The target, a LAGLIDADG homing endonuclease domain from the Parcubacteria group: MSAKQWNLAGTKATRLLQIISNKELALFGAALYWAEGSKRDFNFSNTDPAMITVFLKILRKIFNVQNDNIKISIRIYENLNQKACLRFWSKTTGIKLGRNTSINILRGSKYGKLQYGMCRIRVKRGGMLLKEFHAINKRISELI

The starting antibody Fv: VH: EVQLVESGGGLVQPGGSLRLSCAASEFTISDYEMSWVRQAPGKGLEWVSVISTSDLTDYADSVKGRFTISRDSSKNTLYLQMNSLRAEDTAVYYCAREKPFVTFDYWGQGTLVTVSS VL: DIQMTQPPSPLFASVGDRVTITCRASQSVSGWLAWYQQKPGKAPKLLIYKASSLFSGVPSRFSGSGSETEFTLTISSLQPDDFATYYCQQDYNTFDTFGQGTKVEIK

A model of the two together, with the target as the first chain:
């Protein structure tokens, strides 16, 4: 895609979203959870730090989830530096990660693909939050 | 050239406090992870504390709750506040800079803390 | 936590000797291991990182090898400046754990 096409797409996006409402953020969070979240327990995972950042902002601002109730774990291949991965996701999430953080080690041949692995977000007593996201997504399906 | 200069060491009684400083030159301290590493007389190296580029901190179990690492970007200086000092805290305290995947590439010359009655 | 073990000090050697110093990790550190040199009254200096990468300005007579749990530092021809204590350090997980050091002394 040419530099001109990228610039045009950016201009269209700015016109579409001059500001973003709390309702729009709630819908975006529910859509992200629909795509990347677990069905049985509240569990959201992704390798993209921008997506993790956006999702956490939505949880904090729209669903009033306190940092003390957010639990982060990571999933990384064995050849990756564990300390570097924890530092990266700590910076991304704004949550201290250290020696007590759960790390899932993957064996195998996927070296070089996921520089810092995958971040997993859980929420203490997240069952109500899970139900809220399901209800929003169900309501969307009913209205369309 | 990168330089790290520690200060603030000295003789202190058990239960006392000291604040160590580490002045950095030729680099911006907030762009790097910074650590304190200590060495008791005649002993090996022991990591003490770290502050990340996002100001997240961690501590060795032996000092957790007693020591506080911090930095002041406007003075380009790292600090270690040491409270409730014990005889086993007697050591030379080094500050060290860390780059991801390279570990401690530059060290200061250290400052001696002696904790005795 | 990962414990790093080095053989008992001292290691006696003469100028010109090939010297090897070993370091064992209690569990795999996947090659995330560094070596430091320290002389009395001086701060440690980084020699090797990532098990085998030579840090800038370090003489080529120093080399590192190993993976997982067993690592070596080699000095191909010992020079007078090389009598010092050598520490290994794992850089794999959240605590930067050091070995207890191996002192290289004149025979």
């Amino acid at each position: 895609m040419s530099a001109k096409q990228w610039n045009l797409a950016g201009t269209k996006a700015t016109r579409l979203l001059q500001i973003i409402s709390n309702k729009e953020l709630a819908l975006f969070g529910a859509a992200l959870y629909w795509a990347e979240g677990s069905k049985r327990d509240f569990n959201f995972s992704n390798t993209d730090p921008a997506m993790i950042t956006v999702f956490l902002k939505i949880l904090r601002k729209i669903f009033n989830v306190q940092n003390d109730n957010i639990k982060i774990s990571i999933r990384i291949y064995e050849n990756l530096n564990q300390k570097a991965c924890l530092r990266f996701w700590s910076k991304t999430t704004g949550i201290k990660l250290g020696r007590n953080t759960s790390i899932n080690i993957l064996r195998g041949s996927k070296y070089g693909k996921l520089q810092y692995g995958m971040c997993r977000i859980r929420v203490k007593r997240g069952g109500m939050l899970l139900k809220e996201f399901h209800a929003i997504n169900k309501r969307i399906s009913e209205l369309i | 050239e990168v330089q790290l200069v520690e200060s603030g060491g000295g003789l202190v009684q058990p239960g006392g406090s000291l604040r160590l400083s580490c002045a950095a030159s030729e680099f911006t301290i907030s762009d790097y992870e910074m650590s304190w590493v200590r060495q008791a007389p005649g002993k090996g190296l022991e990591w003490v504390s770290v502050i990340s580029t996002s100001d997240l901190t961690d501590y060795a179990d032996s000092v957790k709750g007693r020591f506080t690492i911090s930095r002041d970007s406007s003075k380009n200086t790292l600090y270690l506040q040491m409270n409730s000092l014990r005889a086993e805290d007697t050591a030379v305290y080094y500050c060290a800079r860390e780059k991801p995947f390279v570990t401690f590439d530059y060290w200061g010359q250290g400052t001696l803390v002696t904790v005795s009655s | 936590d990962i414990q790093m073990t080095q053989p008992p000090s001292p290691l006696f050697a003469s100028v010109g000797d090939r010297v090897t110093i070993t370091c064992r990790a209690s569990q795999s550190v996947s090659g995330w291991l560094a070596w430091y040199q320290q002389k009395p009254g001086k701060a440690p200096k980084l020699l090797i990182y990532k098990a085998s990468s030579l840090f800038s300005g370090v003489p080529s007579r120093f080399s590192g090898s190993g993976s997982e749990t067993e690592f070596t530092l080699t000095i191909s021809s010992l020079q007078p400046d090389d009598f010092a204590t050598y520490y290994c350090q794992q850089d794999y997980n959240t605590f930067d754990t050091f070995g207890q050091g191996t002192k290289v002394e004149i025979k």

The site was a helical stretch from Q82 to K91, its flanking loops, and Q115 and Y116 on another loop, a surface rich in lysine and arginine. We will call antibody residues heavy or light, numbered sequentially along each chain; all others are the target's. Every structure was a model, and every effect on binding was computed from it rather than measured. Each step was compared with the parent, the best design so far.

We begin with light W32F/T94F. The tryptophan had lain against N81 and hydrogen-bonded to the N79 backbone, while the threonine touched G98. The pair was predicted to weaken binding. The complex could not be modelled reliably, so the cause stayed unclear.

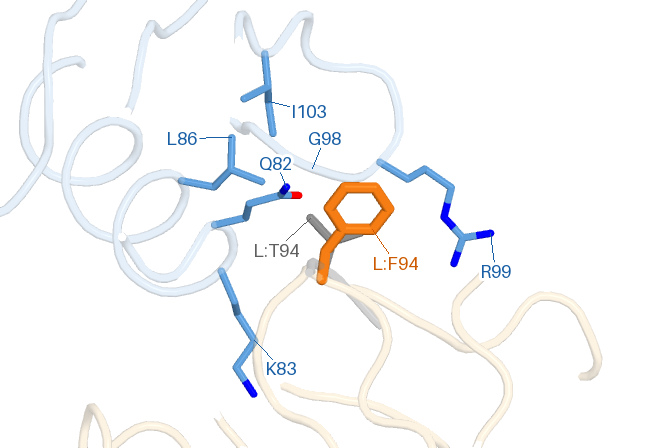
Light T94F near Q82, L86, G98 and R99, with the old side chain gray, the new one orange and the target blue. Here and below, any dashes link polar atoms that lie close in one sampled model; the text counts only contacts that most of the models share.

Next came light D91A/Y92H. The aspartate had formed a salt bridge with K83, and the tyrosine had bonded to E78, Q82 and K83. The predicted effect was neutral, and the parent stayed. The salt bridge and the E78 bond disappeared, but backbone bonds to N81, Q82 and K83 survived, suggesting that the main chain did much of the work here.

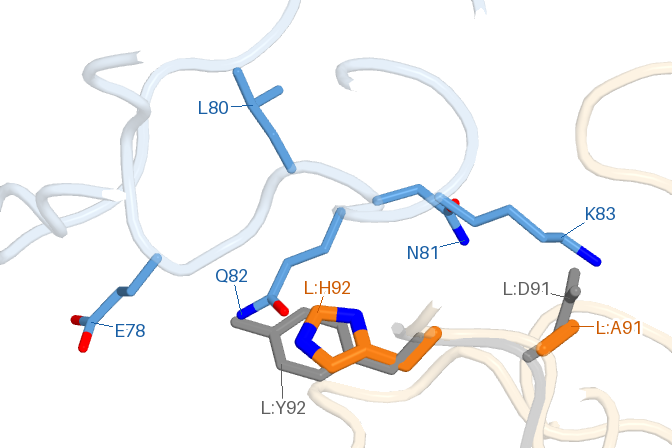
Light D91A/Y92H beside E78, N81, Q82 and K83.

Step three joined heavy L56F, whose leucine touched S90, with light N93Y, whose asparagine touched Q82. This was predicted to strengthen binding, and it became the parent. The tyrosine stayed on Q82, while the phenylalanine spread across S90, G94, I95 and K96. A flat ring plausibly suited the surface around a glycine, though either substitution could have contributed.

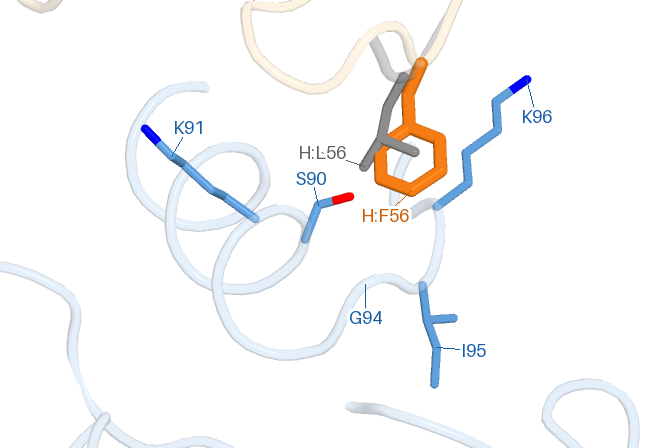
Heavy L56F beside S90, G94, I95 and K96.

With heavy F101P and light F95L, we replaced rings that rested on N81 and A84, and on R99, respectively. Predicted binding was essentially unchanged, so neither was kept. Leucine still reached R99, but proline made no lasting contact, hinting that the heavy-chain ring contributed little.

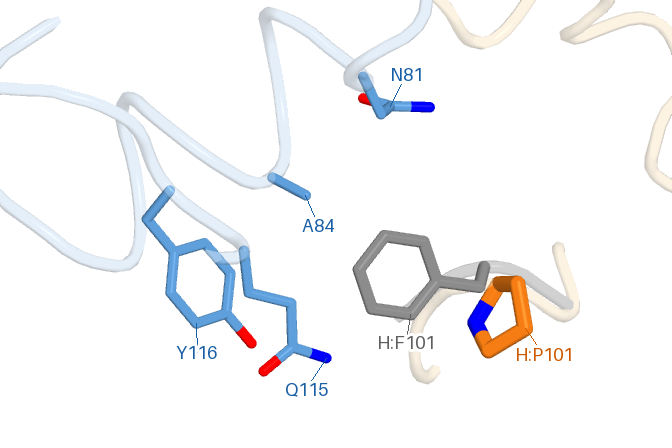
Heavy F101P near N81, A84, Q115 and Y116.

Heavy F56V/F101W altered the ring covering S90 and G94 to K96, and the one beside N81 and A84. The model predicted weaker binding. Tryptophan added Y116, but valine retained only K96, and heavy T57 lost its backbone bond to that lysine. Uncovering this patch probably outweighed the gain.

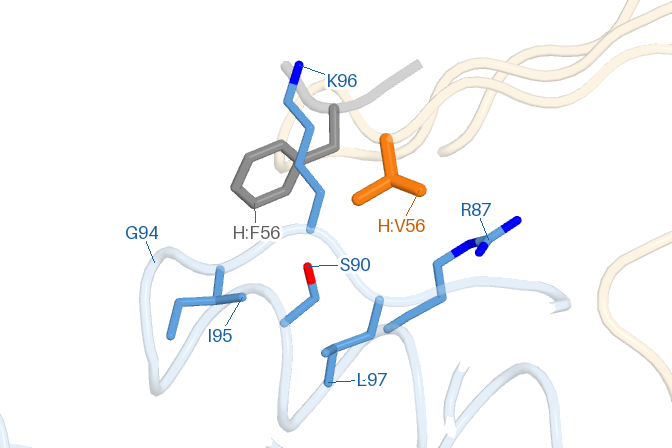
Heavy F56V near S90, G94, I95 and K96.

In step six, heavy D58W and light D91N removed aspartates paired with R99 and K83, respectively. The combination was predicted to be beneficial and was carried forward. Asparagine kept the backbone bond to N81. Tryptophan lay against R87 and K96 and hydrogen-bonded to the L97 backbone. Basic side chains have long hydrocarbon stems, and covering them may have been worth more than the lost salt bridges.

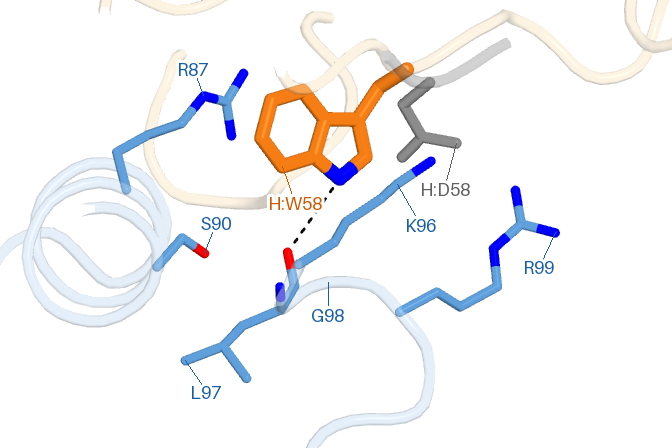
Heavy D58W among R87, K96, L97 and R99.

Heavy F56D/K99L then changed the ring over S90 and G94 to K96, along with a lysine that had no stable target contact. These substitutions were predicted to be deleterious. Leucine found no partner either, and aspartate only grazed S90 and K96. A negative charge apparently could not replace the ring's coverage, even beside a lysine.

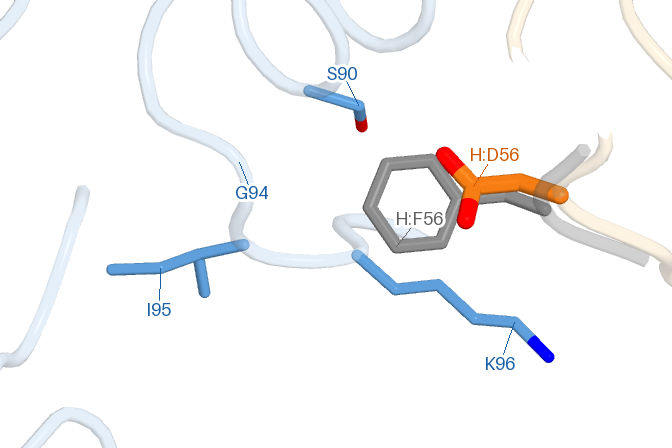
Heavy F56D near S90, G94, I95 and K96.

We turn to light Y92P/T94S. The tyrosine had contacts along E78 and N81 to K83, while the threonine only brushed its neighbours, including L86 and G98. Binding was predicted to weaken sharply. Serine bonded to the R99 backbone, and proline kept backbone bonds with Q82 and K83 but lost the other contacts. Since histidine had been tolerated there, proline's small size or rigidity was a plausible culprit.

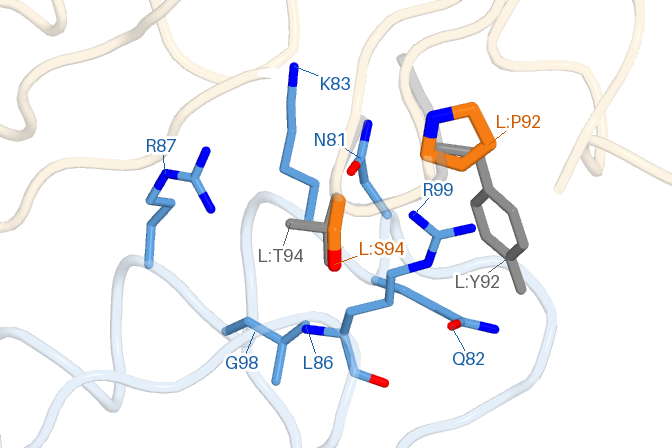
Light Y92P/T94S near N81, Q82, K83, L86 and R99.

Step nine combined heavy T53L, at the fringe of K91, with light F95W, where phenylalanine rested on R99. The prediction was for weaker binding. Leucine made no lasting contact and tryptophan still met only R99, so the added bulk seemed to buy nothing, although the contacts did not explain the decline.

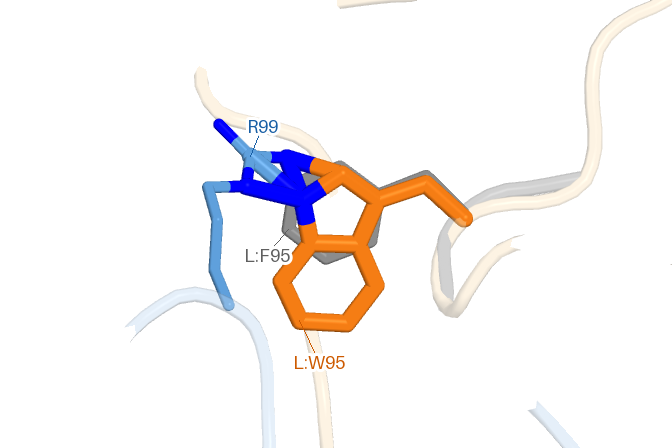
Light F95W beside R99.

Light F55Q/T94L changed a phenylalanine with no stable target contact and the threonine loosely adjoining L86 and G98. This pair was predicted to strengthen binding and became the parent. Glutamine stayed out of the interface, whereas leucine settled against L86 and G98, probably filling a nonpolar gap. Heavy V50 also gained contact with R87, and heavy E98 formed a salt bridge to it.

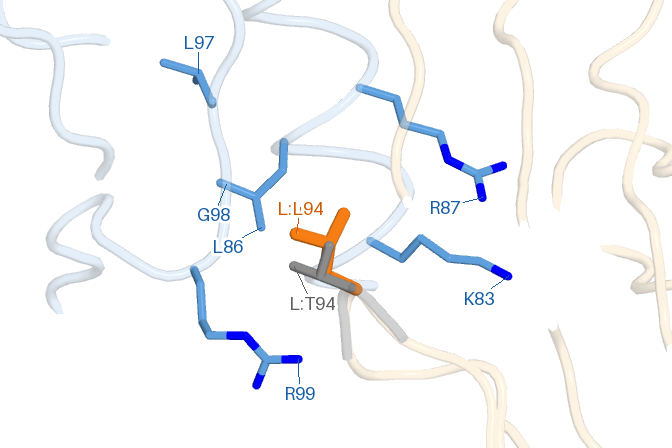
Light T94L among K83, L86, R87, G98 and R99.

Then came heavy W58L and light F95L, replacing the tryptophan that engaged R87, K96 and L97 and the phenylalanine on R99. Together they were predicted to be deleterious. The light-chain leucine kept R99, but the heavy-chain one held only K96. Because light F95L had appeared in a neutral pair, losing the tryptophan was the likelier cause.

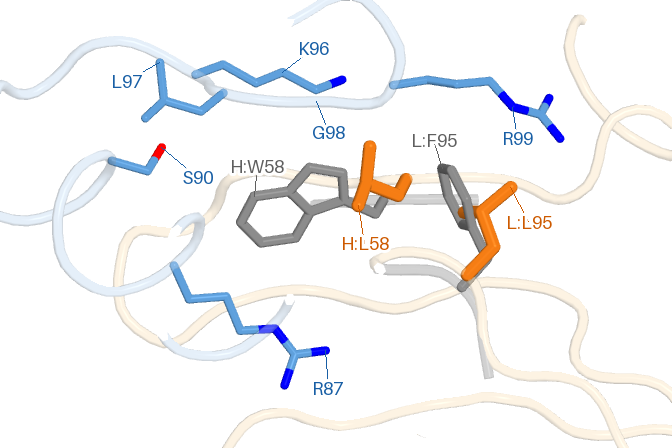
Heavy W58L and light F95L near R87, K96, L97 and R99.

Heavy W58I and light F95D revisited those same rings and their partners. Here the predicted weakening was large. Isoleucine hardly reached K96, and although aspartate formed a salt bridge with R99, heavy D61 lost its own. The new charge seemingly just displaced an existing partner while the tryptophan's contacts went missing.

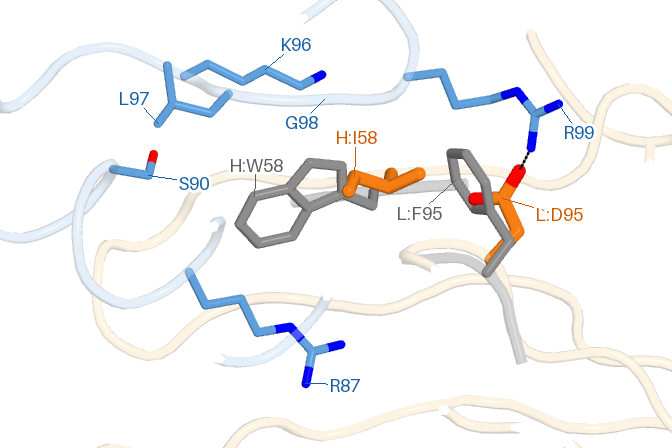
Heavy W58I and light F95D near R87, K96, L97 and R99.

Step thirteen paired heavy V50D, where valine touched R87, with light N91W, where the backbone bonded to N81. It was predicted to weaken binding. That bond persisted and aspartate gained a salt bridge to R87, but heavy F101 lost N81, A84 and Q115. The tryptophan may have crowded that region, or the aspartate may have been costly to bury.

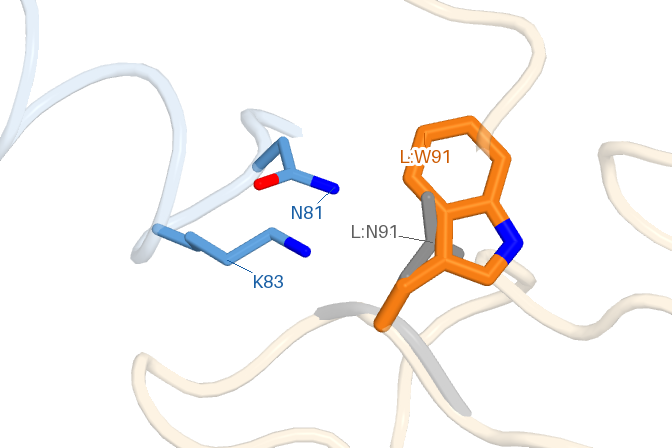
Light N91W beside N81 and K83.

Heavy V50Q/S54Y replaced small residues touching R87 and K91, respectively. Predicted binding fell. Glutamine hydrogen-bonded to R87, tyrosine stayed on K91, and heavy F101 lost N81. As with aspartate, a polar partner for R87 may have been a poor exchange for valine's nonpolar contact.

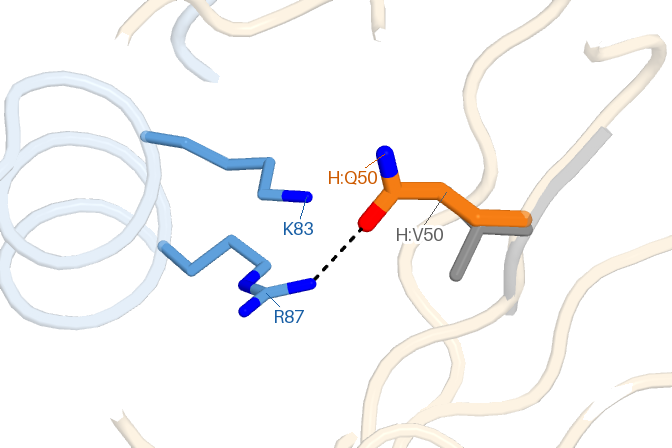
Heavy V50Q beside K83 and R87.

Heavy F56V was next combined with light Y93W, changing the ring over S90 and G94 to K96 and the tyrosine on Q82. The outcome was predicted to be deleterious. Tryptophan still touched only Q82, and valine again kept only K96, which pointed to the same lost coverage.

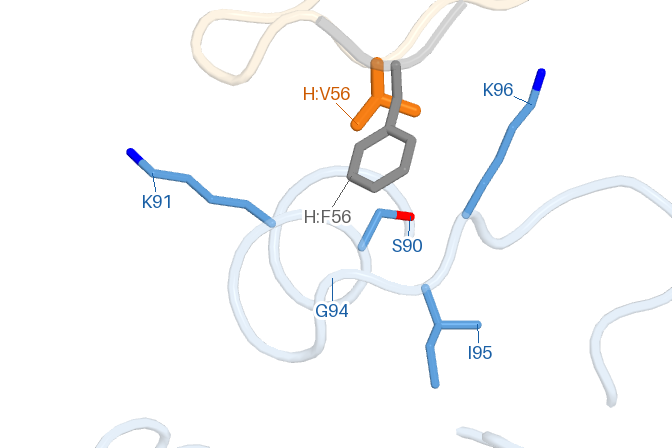
Heavy F56V near S90, K91, G94, I95 and K96.

Heavy F56M and light Y92E replaced that same phenylalanine and the tyrosine running along E78 and N81 to K83. They were predicted to weaken binding. Methionine preserved the ring's partners, while glutamate held Q82 and K83 but lost E78 and N81. Methionine's flexibility or repulsion between glutamate and E78 could have been responsible.

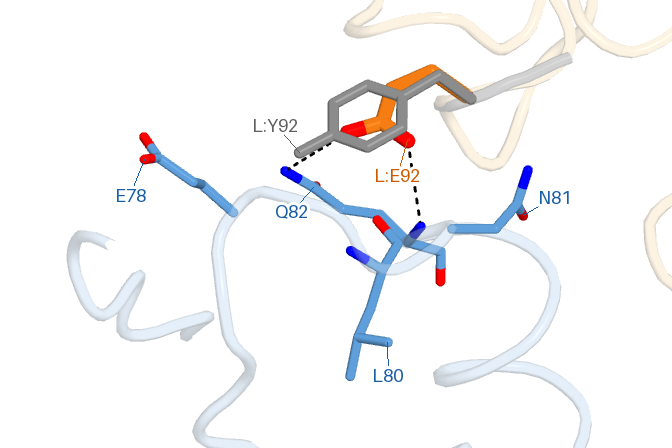
Light Y92E near E78, L80, N81 and Q82.

The best design therefore came from step ten, carrying heavy L56F/D58W and light F55Q/D91N/N93Y/T94L. It had a confidently modelled interface and was predicted to bind far more strongly than the start.

Its sequence: VH: EVQLVESGGGLVQPGGSLRLSCAASEFTISDYEMSWVRQAPGKGLEWVSVISTSDFTWYADSVKGRFTISRDSSKNTLYLQMNSLRAEDTAVYYCAREKPFVTFDYWGQGTLVTVSS VL: DIQMTQPPSPLFASVGDRVTITCRASQSVSGWLAWYQQKPGKAPKLLIYKASSLQSGVPSRFSGSGSETEFTLTISSLQPDDFATYYCQQNYYLFDTFGQGTKVEIK

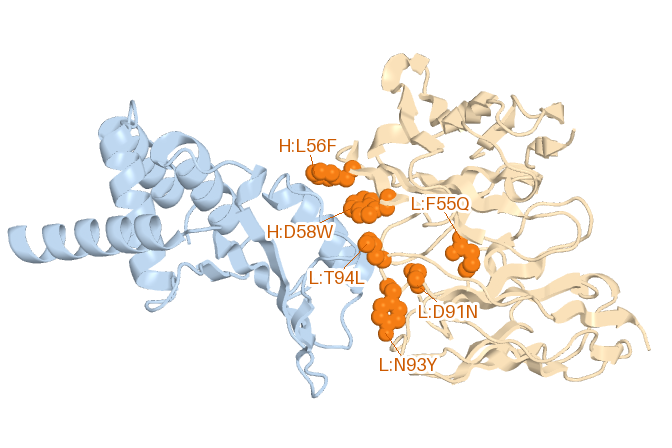
The final complex, with the target pale blue, the antibody pale orange and side chains differing from the start as orange spheres.

So what did this target want? With the caution that substitutions always came in pairs, the predictions favored broad aromatic cover from the heavy chain: F56 over S90 and G94 to K96, and W58 against R87 and K96, bonding to the L97 backbone. They favored modest nonpolar side chains at light 94, against L86 and G98, and at heavy 50, beside R87. Light 91 and 92 supplied backbone bonds along N81 to K83, with a small residue suiting the first and an aromatic one the second. Light W32, Y93 and F95 covered N81, Q82 and R99, respectively.

Salt bridges remained from heavy E33, D61 and E98 and light D1 and D96 to K83, R87 and R99, yet every pair that introduced another acid was predicted to weaken binding. The predictions thus argued against adding charge simply because the site was basic, against shrinking the rings at heavy 56 and 58, against proline at light 92, and against bulk that reached no new surface.